The starting design is a nanobody modelled against FlbT, a flagellar protein from Methylobacterium. It lies across a helical face of the target, using both its CDR loops and its framework. Structures and binding outcomes here are all predictions, with no affinity measurements behind them.

Target sequence: MALKLTIRPGETVYINGAEICNAGSGVSLVIKNHCRILRESEMIRESEATSPCSKMVFALQQIVLKENPFEELNELSRLAVQILQAMPSAAPQILEIQQLLSEKKTHVAFKKGKALMVLEAECFREAAAGRTTMG

Starting nanobody: QVQLQESGGGLVQAGGSLRLSCVASGRTSSANNVVWFRQAPGKERKFVAAINDQFDLYAESVKGRFTISRDNAKNTVHLQMNSLKPEDTAVYYCHSSTFKDGGDYWGKGTQVTVSS

Predicted structure:
């Protein structure tokens, strides 16, 4: 199945490990085969991966991009356990991410990881304000 | 609203087996995600295994020895524990939640003691 990819001026995308920046006008491409693709705007930098969930997102983006992400899949399993120990209520999301990876739905797993990272951040904000939410 | 009850703990010799059960009652949400934790005296709670409808996950220390499974007809999750070791001695808790609903439910725990 073909993928239509629109790249704005100045936008960077990663395709099969190549870092590609559009130095010109907006362009639409049709990608006729499977490729490992991710927009830079969807990614976090390694320096931003400071929490267990953000570290998981960083591992997930490497899993999307790499042809053979065996080390990253092992790291992701370790992080999943760490998150469950710290945040048991994240079990639905963690188990869904792991199931998606087992089905090779790596982009979907990455998107779910980003959503969980947002929820983690909200949980940390509420814990810091804890005087109002611990019932 | 949701109540969890563990059962099946007890005293067993090293190398033996136990089967724990976690029965959920009053479930009104998608809280089918069940996580087993254990806590030895004076130690932190540790993850053991988790299950949802389609996937299970194990701590490295129990892989190959423990099996988590679900009986949806009885609203029950089981943890089959084989080749038990003294270091498996702990109170075992089941936990279920839906992160979006804010529900966070724990059982009271069941003691597992593995003698050498």
């Amino acid at each position: 199945m073909a993928l239509k990819l629109t790249i704005r001026p100045g936008e960077t995308v990663y395709i099969n490990g190549a870092e590609i920046c559009n130095a010109g006008s907006g362009v639409s491409l049709v990608i006729k085969n499977h490729c490992r693709i991710l927009r830079e705007s969807e990614m976090i930098r390694e320096s931003e991966a400071t929490s267990p969930c953000s570290k998981m997102v960083f591992a997930l983006q490497q899993i999307v991009l790499k042809e053979n992400p065996f080390e990253e899949l092992n790291e992701l399993s370790r992080l999943a356990v760490q998150i469950l120990q710290a945040m048991p209520s994240a079990a639905p999301q963690i188990l869904e991410i792991q199931q998606l990876l087992s089905e090779k739905k790596t982009h979907v797993a990455f998107k779910k990881g980003k959503a969980l990272m947002v929820l983690e951040a909200e949980c940390f904000r509420e814990a810091a304000a804890g005087r109002t939410t611990m019932g | 609203q949701v109540q969890l009850q563990e059962s099946g703990g007890g005293l067993v010799q090293a190398g033996g087996s136990l089967r724990l059960s976690c029965v959920a009652s009053g479930r009104t949400s998608s809280a089918n995600n069940v996580v087993w934790f254990r806590q030895a005296p004076g130690k932190e709670r540790k993850f053991v295994a988790a299950i949802n409808d389609q996937f299970d996950l194990y701590a490295e220390s129990v892989k190959g020895r423990f099996t988590i499974s679900r009986d949806n007809a009885k609203n029950t999750v089981h943890l089959q524990m084989n080749s038990l070791k003294p270091e498996d001695t702990a109170v075992y808790y089941c936990h279920s939640s839906t992160f979006k609903d804010g529900g966070d439910y724990w059982g009271k725990g069941t003691q597992v003691t593995v003698s050498s």

Numbering is sequential along each chain, rather than following an antibody scheme. The binder's framework residues Phe37 and Trp106, with His95 of CDR3, gather around target Pro88, while framework Phe47 covers target Val81, Leu84 and Gln85. CDR1 and CDR2 converge on target Leu95, and CDR3 reaches over target Ser89.

The first trial changes binder Asn52 to Arg and Phe55 to Thr in CDR2, and Ser97 to Ala in CDR3. Asn52 rests on target Leu95, Phe55 lies against Gln98 and Gln99, and Ser97 hydrogen-bonds to the Ser89 backbone. Computed binding goes down. Arg52 adds contact with target Glu96 and a hydrogen bond to Gln99, but Thr55 only grazes the glutamines, and Ala97, now against Pro92, has no hydroxyl to offer. The losses may outweigh the gains.

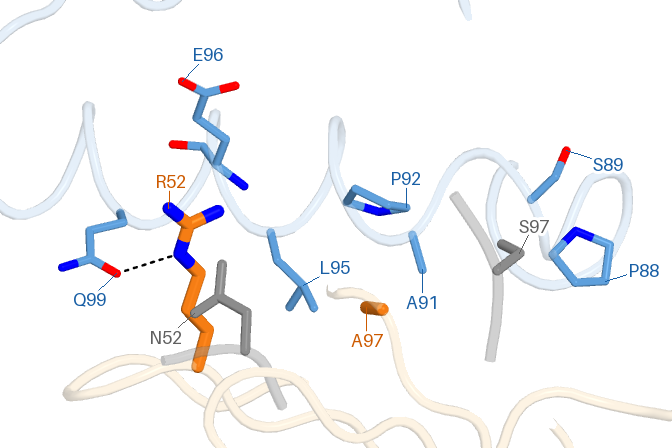
Asn52 to Arg and Ser97 to Ala near target Ser89, Pro92 and Leu95, with old side chains gray, new ones orange and target residues blue. The close-ups each come from a single predicted structure, whose polar contacts are dashed; the text counts only contacts that most of the models share.

Next come Gln54 to Glu, Phe55 to Trp and Phe99 to Ser. Gln54 and Phe55 meet target Gln99, while Phe99 spreads over target Met87, Ser89, Ala90, Gln93 and Leu119. The predicted effect is negative. Trp55 lies on target Gln98 and Ser102, and Ser99 makes no lasting contact. Glu54 hydrogen-bonds to target Gln99 but sits near Glu103, so charge repulsion may contribute.

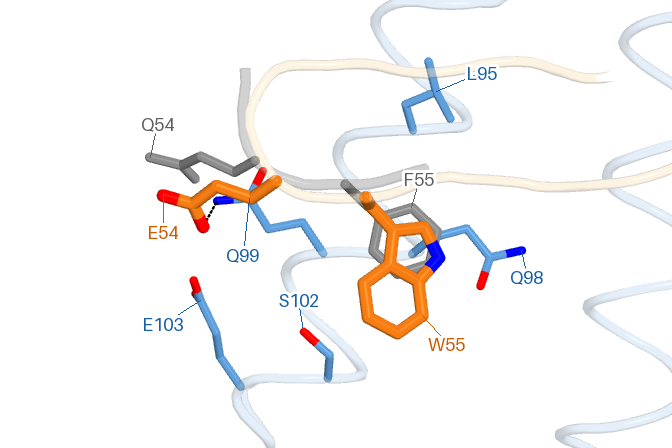
Phe55 to Trp and Gln54 to Glu beside target Gln98, Gln99, Ser102 and Glu103.

The third trial stays within CDR2: Asn52 to Glu, Leu57 to Met and Tyr58 to Trp. Asn52 touches target Leu95, Leu57 sits on Ala80 and Val81, and Tyr58 brushes Val81. The variant underperforms badly in silico. Met57 shifts to target Leu84 and Leu95, Trp58 loses touch, and Glu52 remains on Leu95. Giving up the Ala80 and Val81 patch and placing an acid against a leucine are both plausible costs.

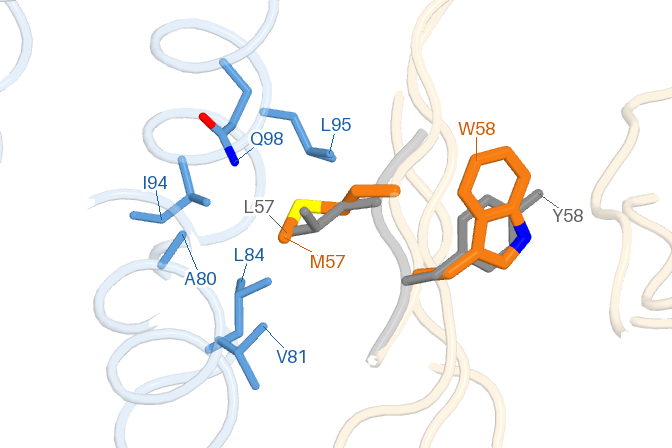
Leu57 to Met and Tyr58 to Trp near target Ala80, Val81, Leu84 and Leu95.

Trial four makes Val35 to Ile, Phe55 to Ile and Ser97 to Ile. Val35, in CDR1, just reaches target Ala91, Phe55 covers the glutamine pair, and Ser97 bonds to Ser89. This is expected to hurt greatly. No reliable pose emerges, so crowding by the branched side chains at 35 or 97 is only a guess.

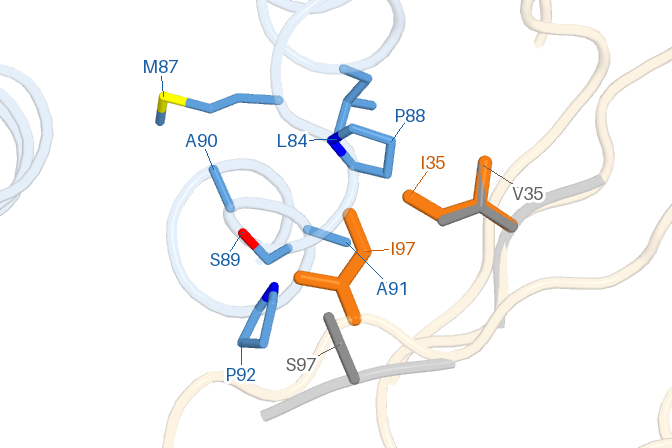
Ser97 to Ile and Val35 to Ile, overlaid on the earlier pose near target Pro88, Ser89 and Ala91.

Trial five pairs Ala50 to Asn, where the CDR2 alanine touches target Leu95, with Ser97 to Thr at the Ser89 contact. Computed binding falls steeply, and the binder's placement becomes uncertain. Threonine keeps a hydroxyl, so its extra methyl, or the polar Asn50 against a leucine, may be the difficulty.

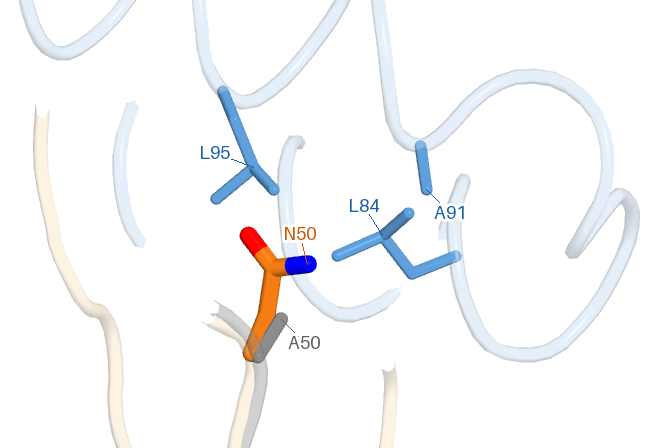
Ala50 to Asn, overlaid on the earlier pose near target Leu84, Ala91 and Leu95.

Asn52 to Trp and Phe99 to Ser follow, altering a contact with target Leu95 and the broad one running from Met87 to Gln93. The predicted effect is strongly negative. Without a dependable pose, the added bulk at 52 cannot be separated from the missing ring at 99.

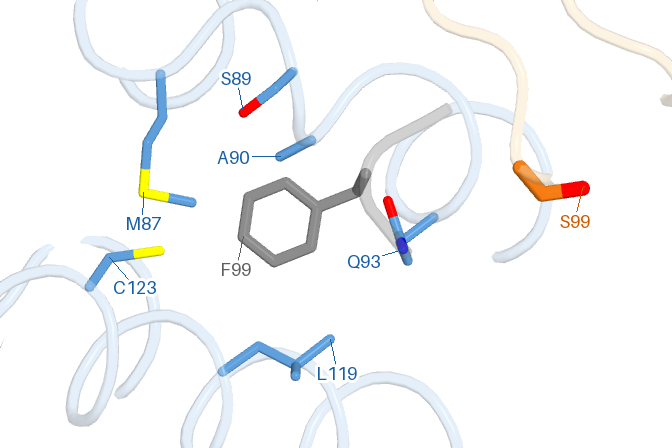
Phe99 to Ser, overlaid on the earlier pose near target Met87, Ala90, Gln93 and Leu119.

Trial seven combines Phe55 to Thr with Phe99 to Ser, removing the rings that lie on the target's glutamine pair and around its Ala90. The pair outperforms the starting design in silico and becomes the running best. Thr55 lightly touches target Leu95, Gln98 and Gln99, Ser99 skims Pro92, and binder Asn33 gains Ala91. The contacts do not readily explain the gain, though smaller residues may let the binder seat differently. Both substitutions appeared in losing variants, so their companions evidently matter.

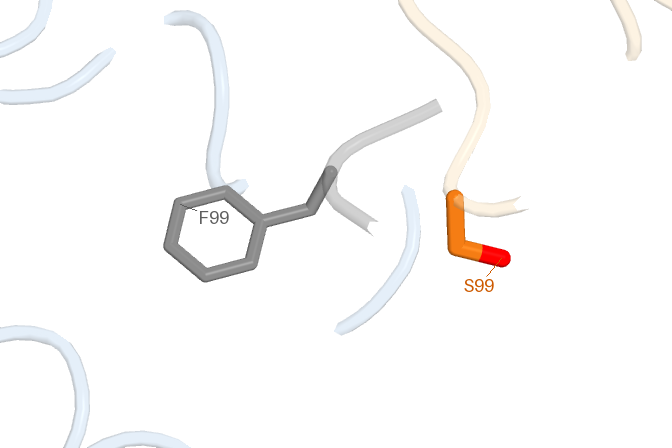
Phe99 to Ser, with the two binders superposed and no target residue near enough to draw.

On this new background, trial eight makes Thr55 to Ser, Ser97 to Leu and Ser99 to Lys. All three old residues touch lightly: Thr55 around target Leu95, Ser97 from Pro88 to Pro92, and Ser99 at Pro92. Computed binding drops sharply. Ser55 hydrogen-bonds to the target Leu95 backbone and Leu97 meets Ser89, but Lys99 finds no partner and binder Gln54 loses its hydrogen bond to Gln99. As with Ile and Thr, a larger residue at 97 may fit poorly.

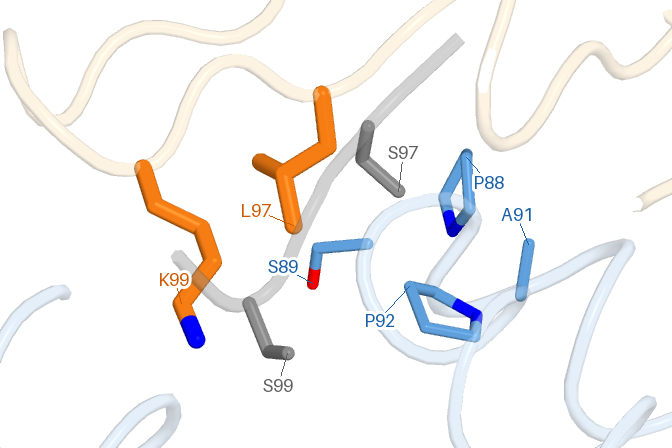
Ser97 to Leu and Ser99 to Lys near target Pro88, Ser89, Ala91 and Pro92.

Trial nine brings Asn52 to Trp, Gln54 to Gly and, in CDR3, Lys100 to Val. Asn52 contacts target Leu95, Gln54 bonds to Gln99, and Lys100 has no steady partner. These are expected to hurt severely, and the complex is not modelled convincingly. Trp52 has now accompanied that result twice, suggesting it is too bulky.

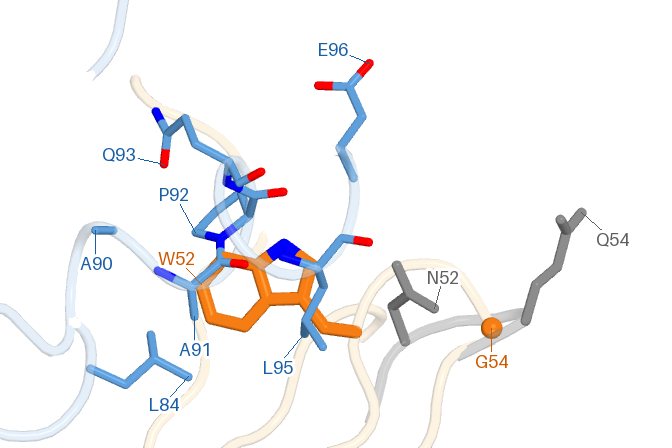
Asn52 to Trp and Gln54 to Gly, overlaid on the earlier pose near target Pro92, Leu95 and Glu96.

The tenth trial makes Ala31 to Ser and Asn33 to Ala in CDR1, plus Ser97 to Ala. Ala31 is clear of the target, Asn33 lies on Ala91, Pro92 and Leu95, and Ser97 skims Pro88 to Pro92. Computed binding is about level, and the running best stays. Ser31 remains out of contact, Ala33 keeps target Ala91 and Pro92, and Ala97 rests on Ser89 and Pro92. Methyl groups appear sufficient against this largely nonpolar patch.

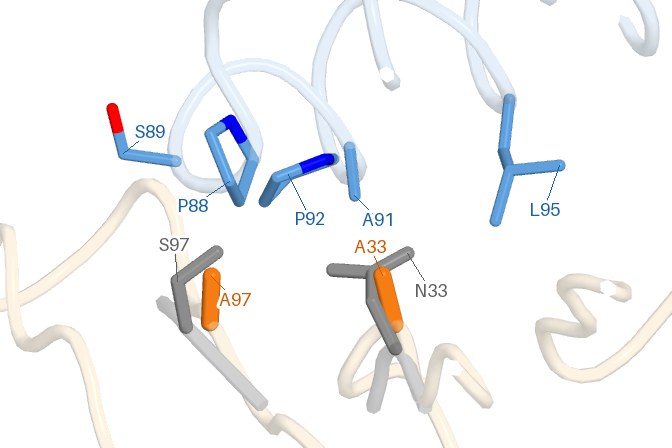
Asn33 to Ala and Ser97 to Ala beside target Ser89, Ala91 and Pro92.

Trial eleven tests Asn33 to Ile, Asn52 to Met and Gln54 to Ser. Both asparagines border target Leu95, and Gln54 bonds to Gln99. The variant underperforms by a wide margin in silico. Ile33 keeps the old partners, Met52 extends to target Glu96 and Gln99, and Ser54 loses contact. That loss may matter, or the greasy side chains may fit badly; the contacts do not settle it.

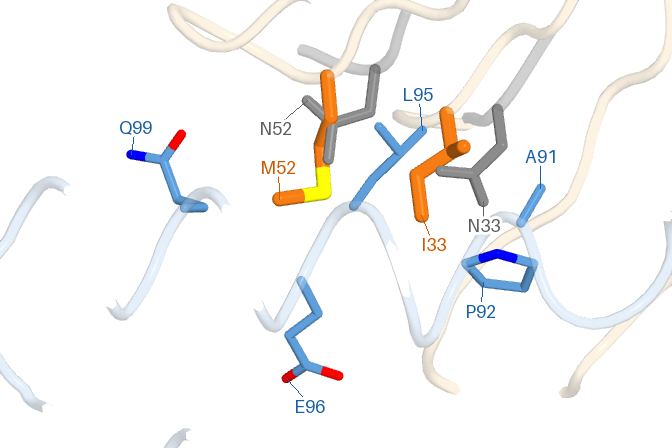
Asn33 to Ile and Asn52 to Met near target Pro92, Leu95, Glu96 and Gln99.

Trial twelve joins Asn33 to Leu with Ala50 to Asp, again at two positions touching target Leu95. The predicted effect is heavily negative, with no trustworthy pose. Burying a carboxylate against leucine would be costly, echoing Asn50, although Leu33 could also crowd the site.

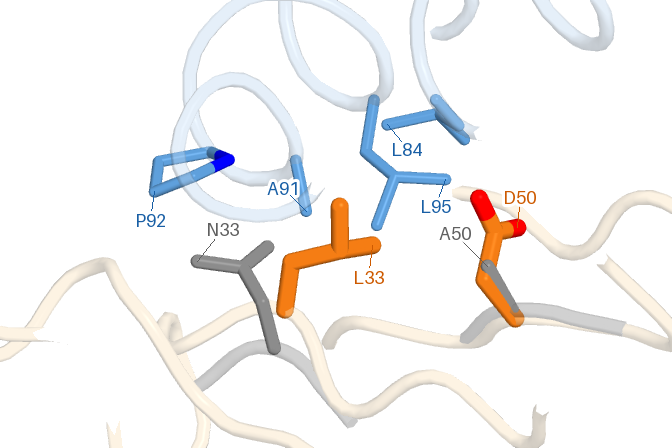
Asn33 to Leu and Ala50 to Asp, overlaid on the earlier pose near target Ala91, Pro92 and Leu95.

Then come Leu57 to Thr, His95 to Asn and, in CDR3, Thr98 to Leu. Leu57 covers target Ala80 and Val81, His95 sits on Pro88, and Thr98 grazes Pro92. Computed binding goes far down, leaving the orientation unresolved. Smaller polar residues at 57 and 95 probably cover those nonpolar surfaces less well.

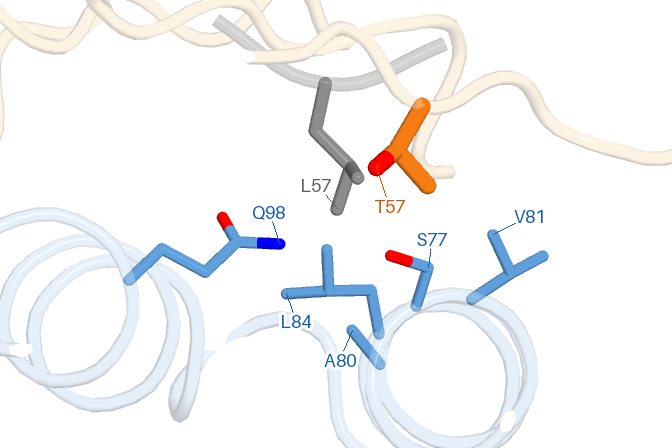
Leu57 to Thr near target Ala80, Val81 and Leu84.

Trial fourteen makes just Asn33 to Ala and Ser97 to Ala, both beside target Ala91 and Pro92. The predicted effect is neutral, and the pair is not kept. The alanines sit as in trial ten, implying that Ser31 contributed little there.

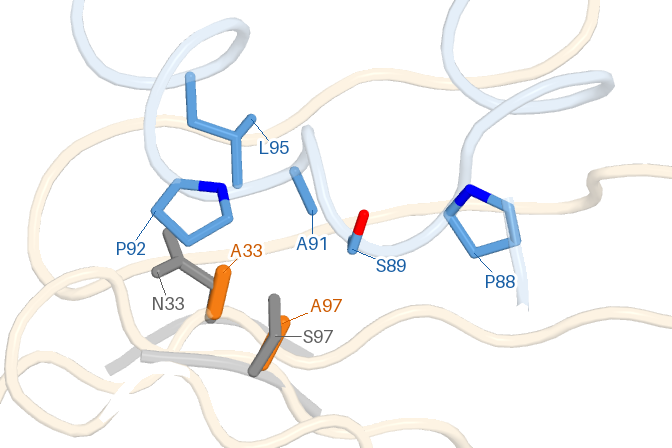
Asn33 to Ala and Ser97 to Ala near target Pro88, Ser89, Pro92 and Leu95.

Trial fifteen takes Asn52 to Arg, at target Leu95, and Thr98 to Ser, at the edge of Pro92. Computed binding is essentially unchanged, so neither carries forward. Arg52 hydrogen-bonds to the target Pro92 backbone and lies along Leu95 and Glu96, while Ser98 still brushes Pro92. Binder Gln54 loses its hold on Gln99, perhaps cancelling the gain.

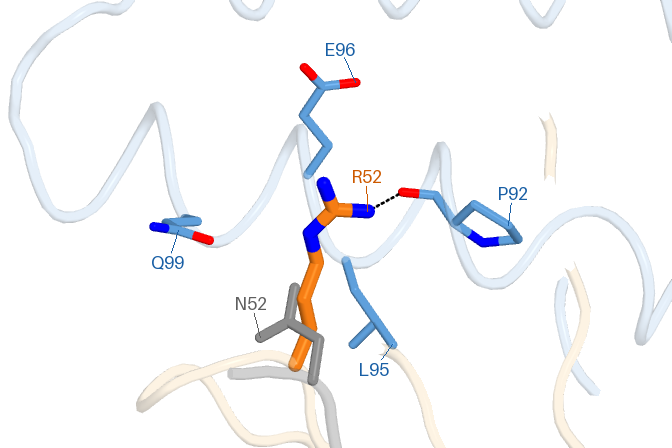
Asn52 to Arg among target Pro92, Leu95, Glu96 and Gln99.

Trial sixteen combines Asn33 to Ala, Asn52 to Arg and Asp104 to His. The asparagines flank target Leu95, while Asp104, in CDR3, lightly touches Ser89 and Gly135. The combination is expected to help and becomes the running best. Ala33 holds target Ala91 and Pro92, Arg52 lies across Pro92 and Leu95, and His104 makes no steady contact. Binder Thr55 takes over the Gln99 hydrogen bond from Gln54. A smaller residue at 33 may make room for the arginine, but removing the acid at 104 could also contribute.

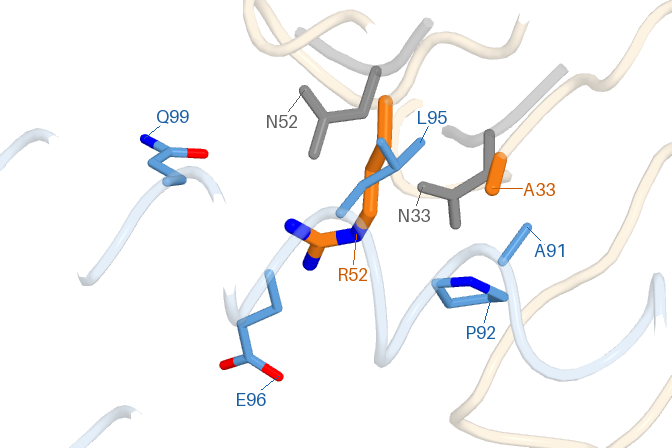
Asn33 to Ala and Asn52 to Arg near target Ala91, Pro92 and Leu95.

This is the best design overall, carrying Ala33, Arg52, Thr55, Ser99 and His104. Its interface is confidently modelled, and its predicted binding is far better than the starting design's.

Final nanobody: QVQLQESGGGLVQAGGSLRLSCVASGRTSSANAVVWFRQAPGKERKFVAAIRDQTDLYAESVKGRFTISRDNAKNTVHLQMNSLKPEDTAVYYCHSSTSKDGGHYWGKGTQVTVSS

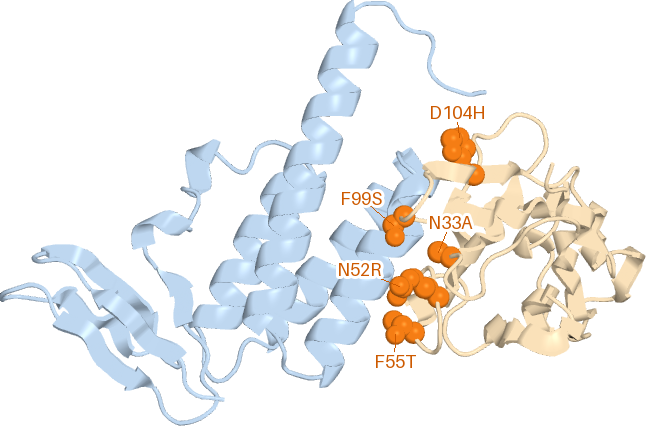
The final complex, with the target pale blue, the binder pale orange and the substituted side chains as orange spheres.

The predictions favor a binder that covers this target's exposed nonpolar residues without crowding them. Rings at binder positions 37, 95 and 106 surround target Pro88, while Phe47 and Leu57 cover Ala80, Val81 and Leu84. The backbone at binder Arg45 and Phe47 hydrogen-bonds to target Gln85. Around target Ala91, Pro92 and Leu95, small side chains fare best: Ala at 33 and 50, and Ser or Ala at 97. Arg52 suits this patch in the right company, and Thr55 with Ser99 is preferred to the original phenylalanines, with Thr55 supplying a polar partner for target Gln99.

The predictions argue against bulkier residues at 33 or 97, polar ones at 50, Trp at 52, acids at 52 or 54, and replacing Leu57. Every substitution was tested alongside others, so these preferences are inferences from combinations.